Mutating a nanobody against a DUF4406 domain-containing protein

A binder for this site on the DUF4406 domain-containing protein from Bacteroidales faces a mixed surface: helices on which aliphatic and acidic side chains lie together, and a loop rich in charged residues. It must bury hydrophobic surface without depriving the neighbouring charges of water or a partner.

The target sequence is: MKIYISLPISGHDIEQVEARCIFTAAMLQEQGHTPISPLELDHRDPEDYEAVIGTDITALLCCDAVYFCKDWETSRGCRLEYQAAKIYGKEIILEQ

The starting nanobody is: QVQLVESGGGLVQPRGSLRLSCAASGFPFPPYIMSWYRQAPGKEREMVSTIRIKSGDTNYSDSVKGRFTISRDNAKNTVYLHMNSLKPEDTAVYYCNARTRLRNPWGQGTQVTVSS

Predicted structure:
Amino acid sequence: MKIYISLPISGHDIEQVEARCIFTAAMLQEQGHTPISPLELDHRDPEDYEAVIGTDITALLCCDAVYFCKDWETSRGCRLEYQAAKIYGKEIILEQ
Amino acid sequence: QVQLVESGGGLVQPRGSLRLSCAASGFPFPPYIMSWYRQAPGKEREMVSTIRIKSGDTNYSDSVKGRFTISRDNAKNTVYLHMNSLKPEDTAVYYCNARTRLRNPWGQGTQVTVSS
Repeated sequence: MKIYISLPISGHDIEQVEARCIFTAAMLQEQGHTPISPLELDHRDPEDYEAVIGTDITALLCCDAVYFCKDWETSRGCRLEYQAAKIYGKEIILEQ
Repeated sequence: QVQLVESGGGLVQPRGSLRLSCAASGFPFPPYIMSWYRQAPGKEREMVSTIRIKSGDTNYSDSVKGRFTISRDNAKNTVYLHMNSLKPEDTAVYYCNARTRLRNPWGQGTQVTVSS
């Protein structure tokens, strides 16, 4: 499956976000999936939060499933991605 | 640690050529944009050229169009600025910039001096 990785980013330590994203992608790839990381997307203007969110939602909608990392409920971006996944019928996978 | 290292600056005569290099290292996620900027004494830093790493799409300031070419070597995580038909007005410190989702580092710069 193509699986979008949803994780808290804003207000978190950059190195820890990168490490979580790398670890999660490697785990999904080992399971035979194609991970889609928001950290690898080509954002036209990283300073434009609305455009960043739009690019992220577009990538999510092109996936089969969304993997939600721990503490995703605390992130506005992840909560938006959760609603998009529900509305558009994407498989929802929650990190234990 | 993310690092950008510029090289290739120096003293050159008008109408001469120079190739700048910017080597990227330590990026957990590769930059999706790399850029050259320059800053002459007493002036603000200005964009010279950008390249989108995946697509190869390039952009240039009007002052360098037709004279400068940005290119990339993704295997080496390096971008180049090929500067031709150099003018005294091109004298500046040239800086490399890279952009990822979370990081926007700069190099320390390399001096280009075009003698008058």

Residues are numbered sequentially along each chain, not by an antibody scheme. Every structure and effect on binding described here comes from computation, not experiment. Each variant is made from the best design so far, the current lead, and compared with it.

The first variant carries I33→R in CDR1, where the isoleucine only grazes the target's H43 and R44. Affinity will probably stay about the same, and the starting design remains the lead. The arginine merely brushes R44, apparently finding no partner for its charge.

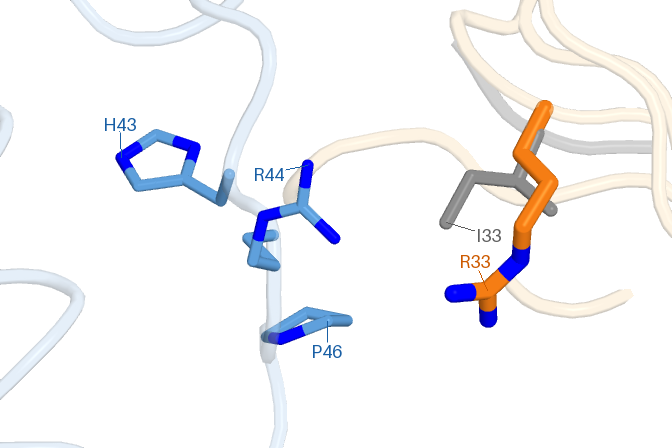
I33→R beside target H43, R44 and P46, with the old side chain gray, the new one orange and target residues blue. Dashes in these pictures mark polar contacts in a single prediction; only those that persist from model to model count as bonds in the text.

F29→E replaces a CDR1 ring that rests against the target's E18, C21, I22, L39 and E40. The complex is predicted to be far less stable, and the mutation is discarded. No reliable pose emerges, plausibly because a carboxylate covers hydrophobic surface poorly and is repelled by the glutamates.

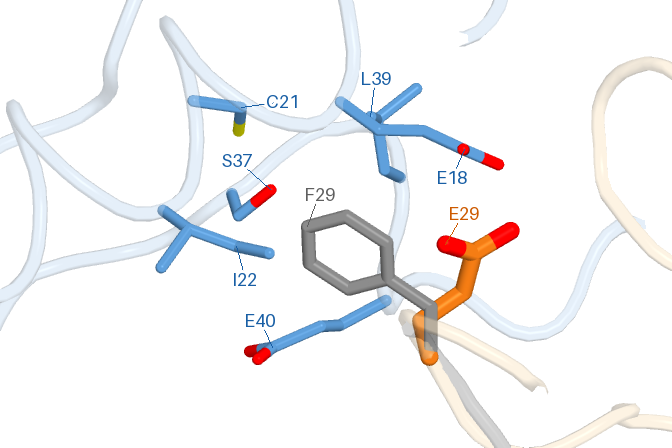
F29→E, laid onto the earlier pose, among target E18, C21, I22, L39 and E40.

Y32→Q alters a CDR1 residue lying against the target's D42, H43 and P46. In a word, the prediction is better, and this variant becomes the current lead. Q32 hydrogen-bonds to the backbone of target L41 and H43, while binder R99 gains packing on E47 and binder R101 loses its salt bridge to D56. A slimmer side chain may fit this loop more comfortably.

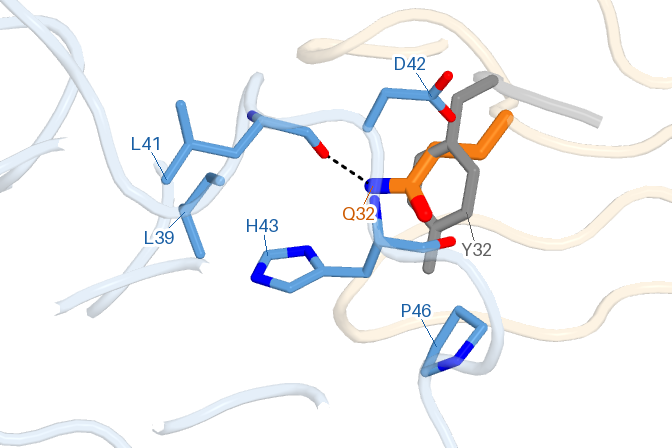
Y32→Q with target L41, D42, H43 and P46.

T100→L, L102→E and R103→K come together in CDR3. T100 scarcely reaches target P46, L102 sits against I14, V17 and L39, and R103 contacts I14 and pairs with E18. The computed outcome is a large loss, with no dependable pose, so the lead stands. Placing glutamate on an aliphatic patch is a likely cost, but the mutations cannot be judged separately.

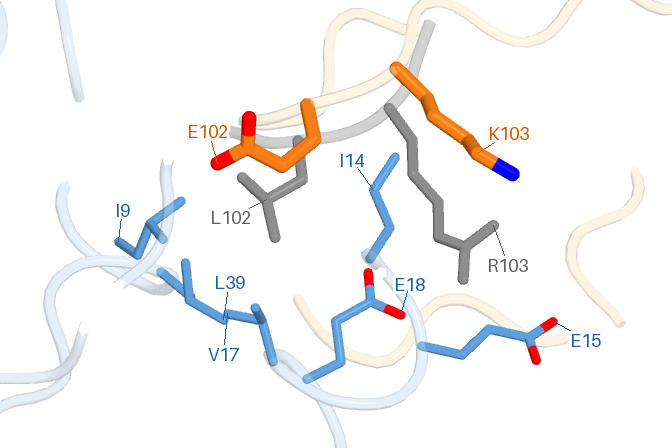
L102→E and R103→K, laid onto the earlier pose, near target I14, V17, E18 and L39.

With I33→W, at a position just touching target R44, predicted affinity falls, and isoleucine is retained. W33 packs against R44 and hydrogen-bonds to its backbone, and binder R101 recovers its bridge to D56. However, binder R52 loses its hydrogen bonds to the H43 and R44 backbone, suggesting that the indole displaces a useful neighbour.

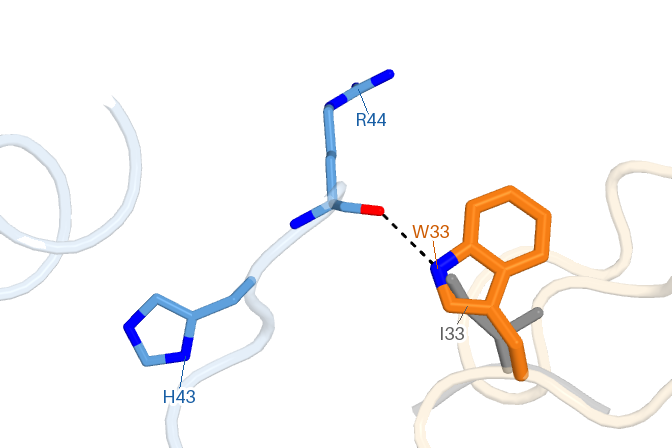
I33→W beside target H43 and R44.

I33→R is next made alongside Q32, again replacing a marginal contact with target R44. Affinity is expected to hold roughly steady, leaving the lead unchanged. R33 now forms a salt bridge with target E47, whose benefit may be offset by the cost of shedding water.

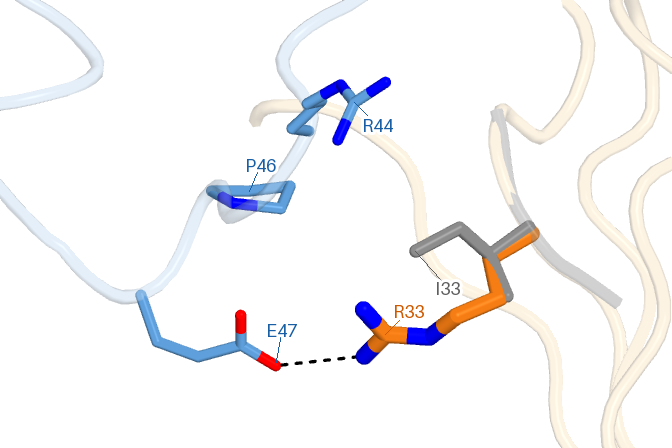
I33→R with target R44, P46 and E47.

Q32→L removes the amide that bonds to the backbone of target L41 and H43. The modelled complex is more stable, and this variant takes over as the current lead. L32 packs against H43. Those hydrogen bonds are evidently dispensable, perhaps because nonpolar contact carries a smaller desolvation cost.

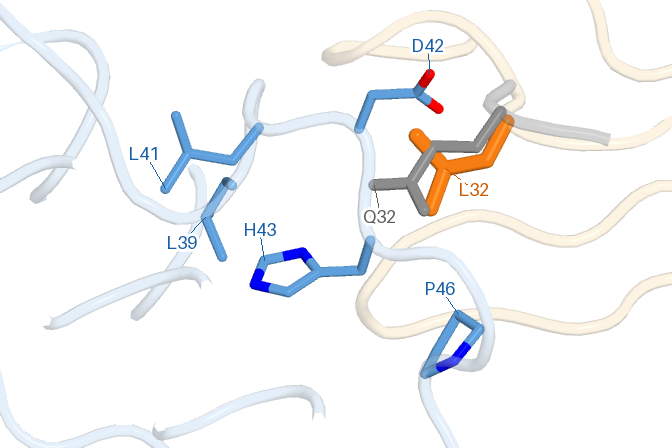
Q32→L with target L41, D42, H43 and P46.

I33→R returns, now beside L32, with the isoleucine still at the fringe of target R44. The prediction is best summed up as neutral, and the mutation is not kept. R33 pairs with E47 and L32 gains contact with target D42, without an evident net benefit.

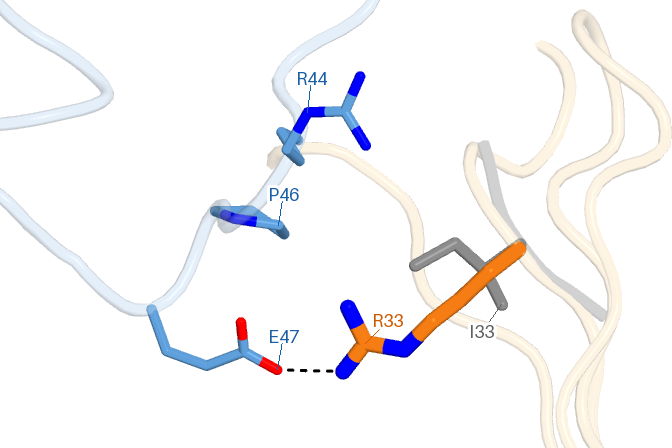
I33→R near target R44, P46 and E47.

Another variant combines I33→R with R52→W and K54→V in CDR2. I33 skims target R44, and K54 leans on D42. R52 pairs with D42, packs on R44 and hydrogen-bonds to the H43 and R44 backbone. Against the current lead, the predicted outcome is a gain, and all three mutations are carried forward. R33 bridges to D45 and E47, W52 retains the packing and backbone bond at R44, and V54 contacts D42. Binder D57 gains a salt bridge to R44, while binder R99 lets go of E47. Removing positive charge near R44 may help, but no single mutation can be credited.

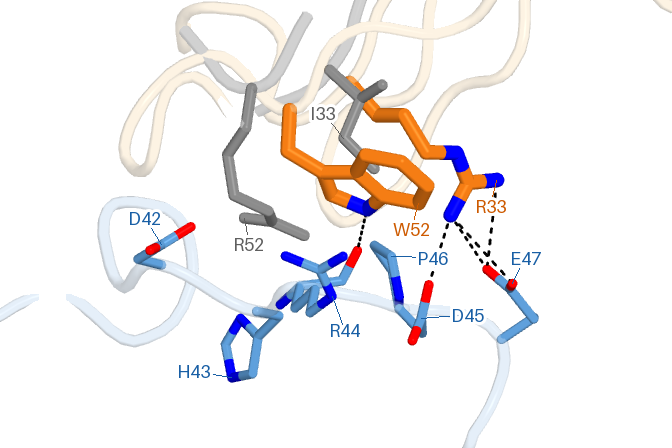
R52→W and I33→R with target D42, R44, D45 and E47.

F29→W, L32→Y and W52→L alter, respectively, the ring on the target's helical patch, the contact with H43 and the contact with R44. Together they make predicted affinity fall steeply, and none is retained. The pose becomes uncertain. Crowding in CDR1 and lost packing in CDR2 are both possible causes.

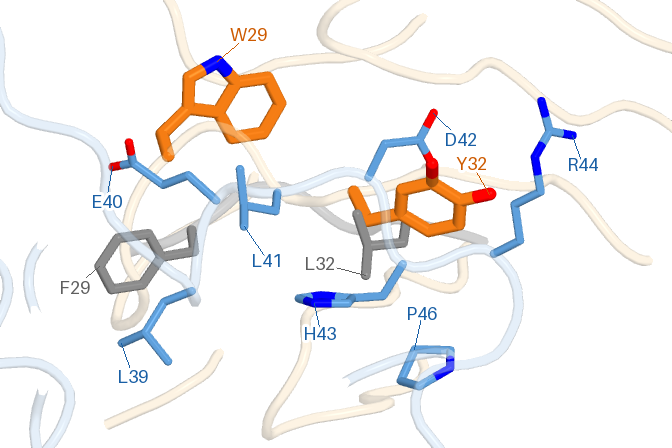
L32→Y and F29→W with target L39, E40, D42 and H43.

R103→M removes the CDR3 arginine that lies on target I14 and pairs with E18. Affinity will probably decrease sharply, so arginine stays. No convincing pose is found. Methionine can offer packing but no charge, which suggests that the salt bridge matters.

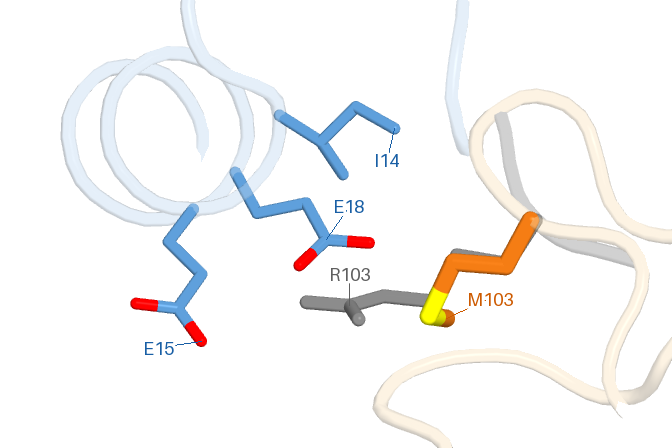
R103→M, laid onto the earlier pose, near target I14, E15 and E18.

L102→F enlarges the residue seated on target I14, V17 and L39. The complex is computed to be much less stable, and the lead is unchanged. F102 keeps those contacts and also reaches I9 and E18, while binder L32 and R99 gain contacts with P46 and E47, respectively. Yet binder R33 loses its bridge to D45, W52 its backbone bond to R44, and R101 its packing on L39. The larger ring may push the binder out of register.

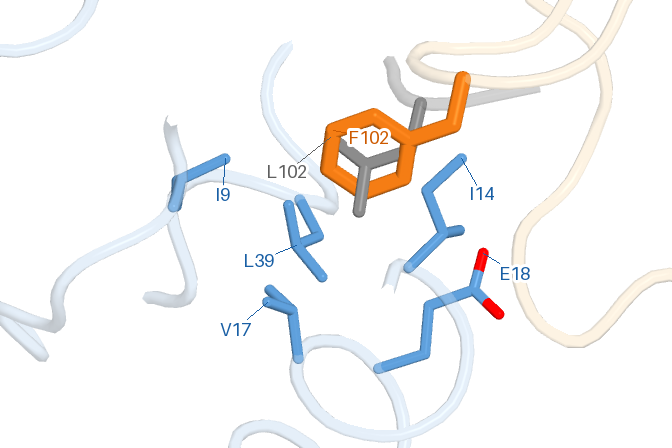
L102→F among target I9, I14, V17, E18 and L39.

R33→K, R101→W and R103→Y replace arginines that engage the target at D45 and E47, at L39 and H43, and at I14 and E18, respectively. The predicted verdict is far worse, and the variant is set aside. No trustworthy pose remains. Lost positive charge and added bulk could each contribute.

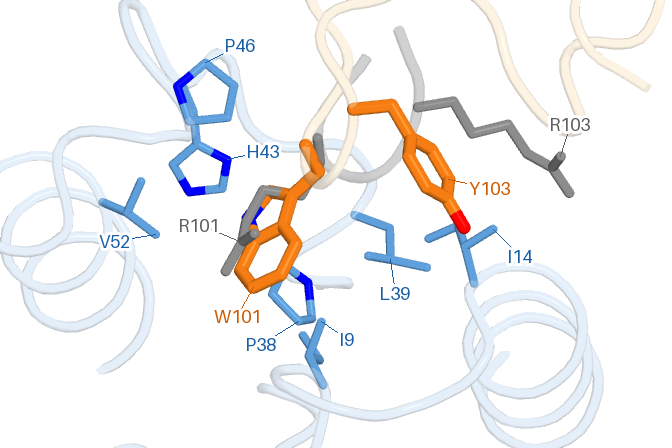
R101→W and R103→Y with target I14, L39, H43 and V52.

L32→A trims the side chain resting on target H43. The computed outcome is about even, and leucine is kept. A32 contacts R44 instead, binder S55 hydrogen-bonds to R44, and binder R101 packs on target V52. These adjustments may compensate for the smaller side chain.

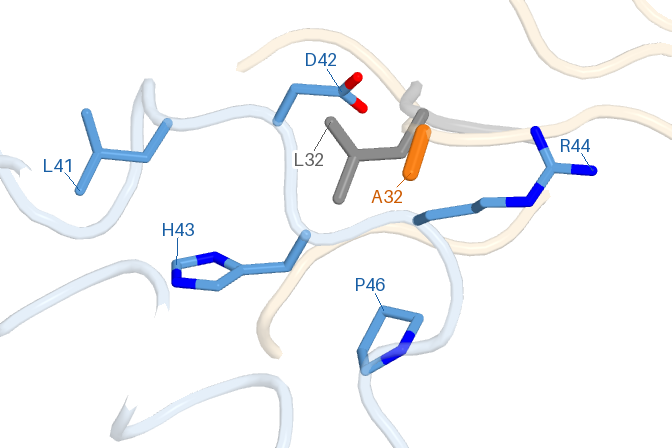
L32→A with target D42, H43, R44 and P46.

With R103→N, which shortens the residue spanning target I14 and E18, predicted affinity drops heavily, and the lead holds. The pose is again unreliable. As with methionine, the charge is gone, so polarity alone seems insufficient.

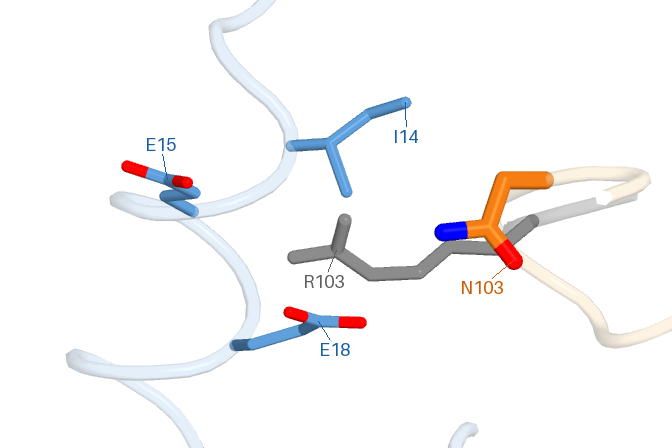
R103→N, laid onto the earlier pose, near target I14, E15 and E18.

P28→G, L32→I and L102→F change the CDR1 contacts with target E18 and H43 and the CDR3 contact with I14, V17 and L39. Affinity is expected to decrease greatly, and the variant, which has no credible pose, is dropped. F102 is already unfavourable alone, so the effects of the other mutations remain unknown.

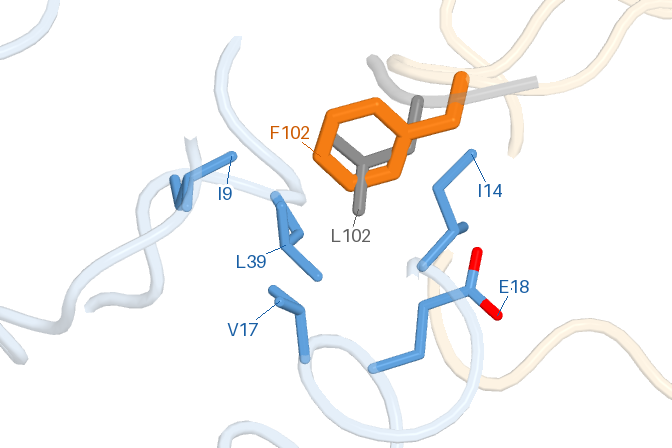
L102→F in this variant, with target I14, V17, E18 and L39.

The best design overall carries Y32→L, I33→R, R52→W and K54→V. It is predicted to bind far better than the starting nanobody, with a confidently modelled interface.

Its sequence is: QVQLVESGGGLVQPRGSLRLSCAASGFPFPPLRMSWYRQAPGKEREMVSTIWIVSGDTNYSDSVKGRFTISRDNAKNTVYLHMNSLKPEDTAVYYCNARTRLRNPWGQGTQVTVSS

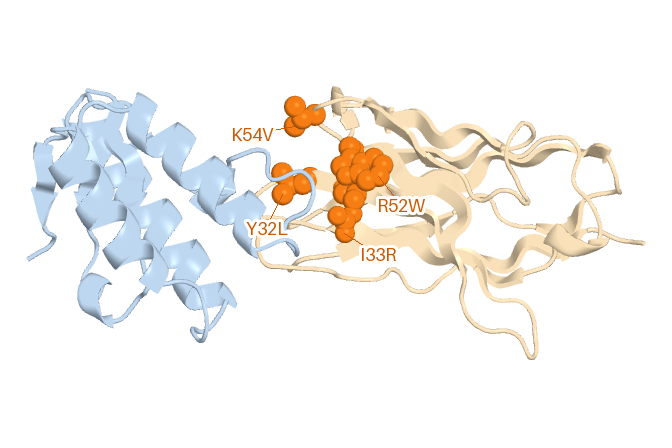
The whole final complex, with the target pale blue, the binder pale orange and side chains that differ from the start as orange spheres.

On the target's helices, the predictions favor an aromatic ring at binder position 29 over C21, I22 and L39, leucine at 102 against I14, V17 and L39, and arginine at 103 paired with E18. Along the target's loop, they favor a modest nonpolar residue at 32, leucine or alanine, together with the combination of R33, W52 and V54. That set is supported only as a group, since R33 alone makes little difference. They disfavor an acid at 29, phenylalanine at 102, a neutral residue at 103, and tryptophan at 33 beside R52. Added contacts are no guarantee of better predicted binding when they come at the expense of existing ones.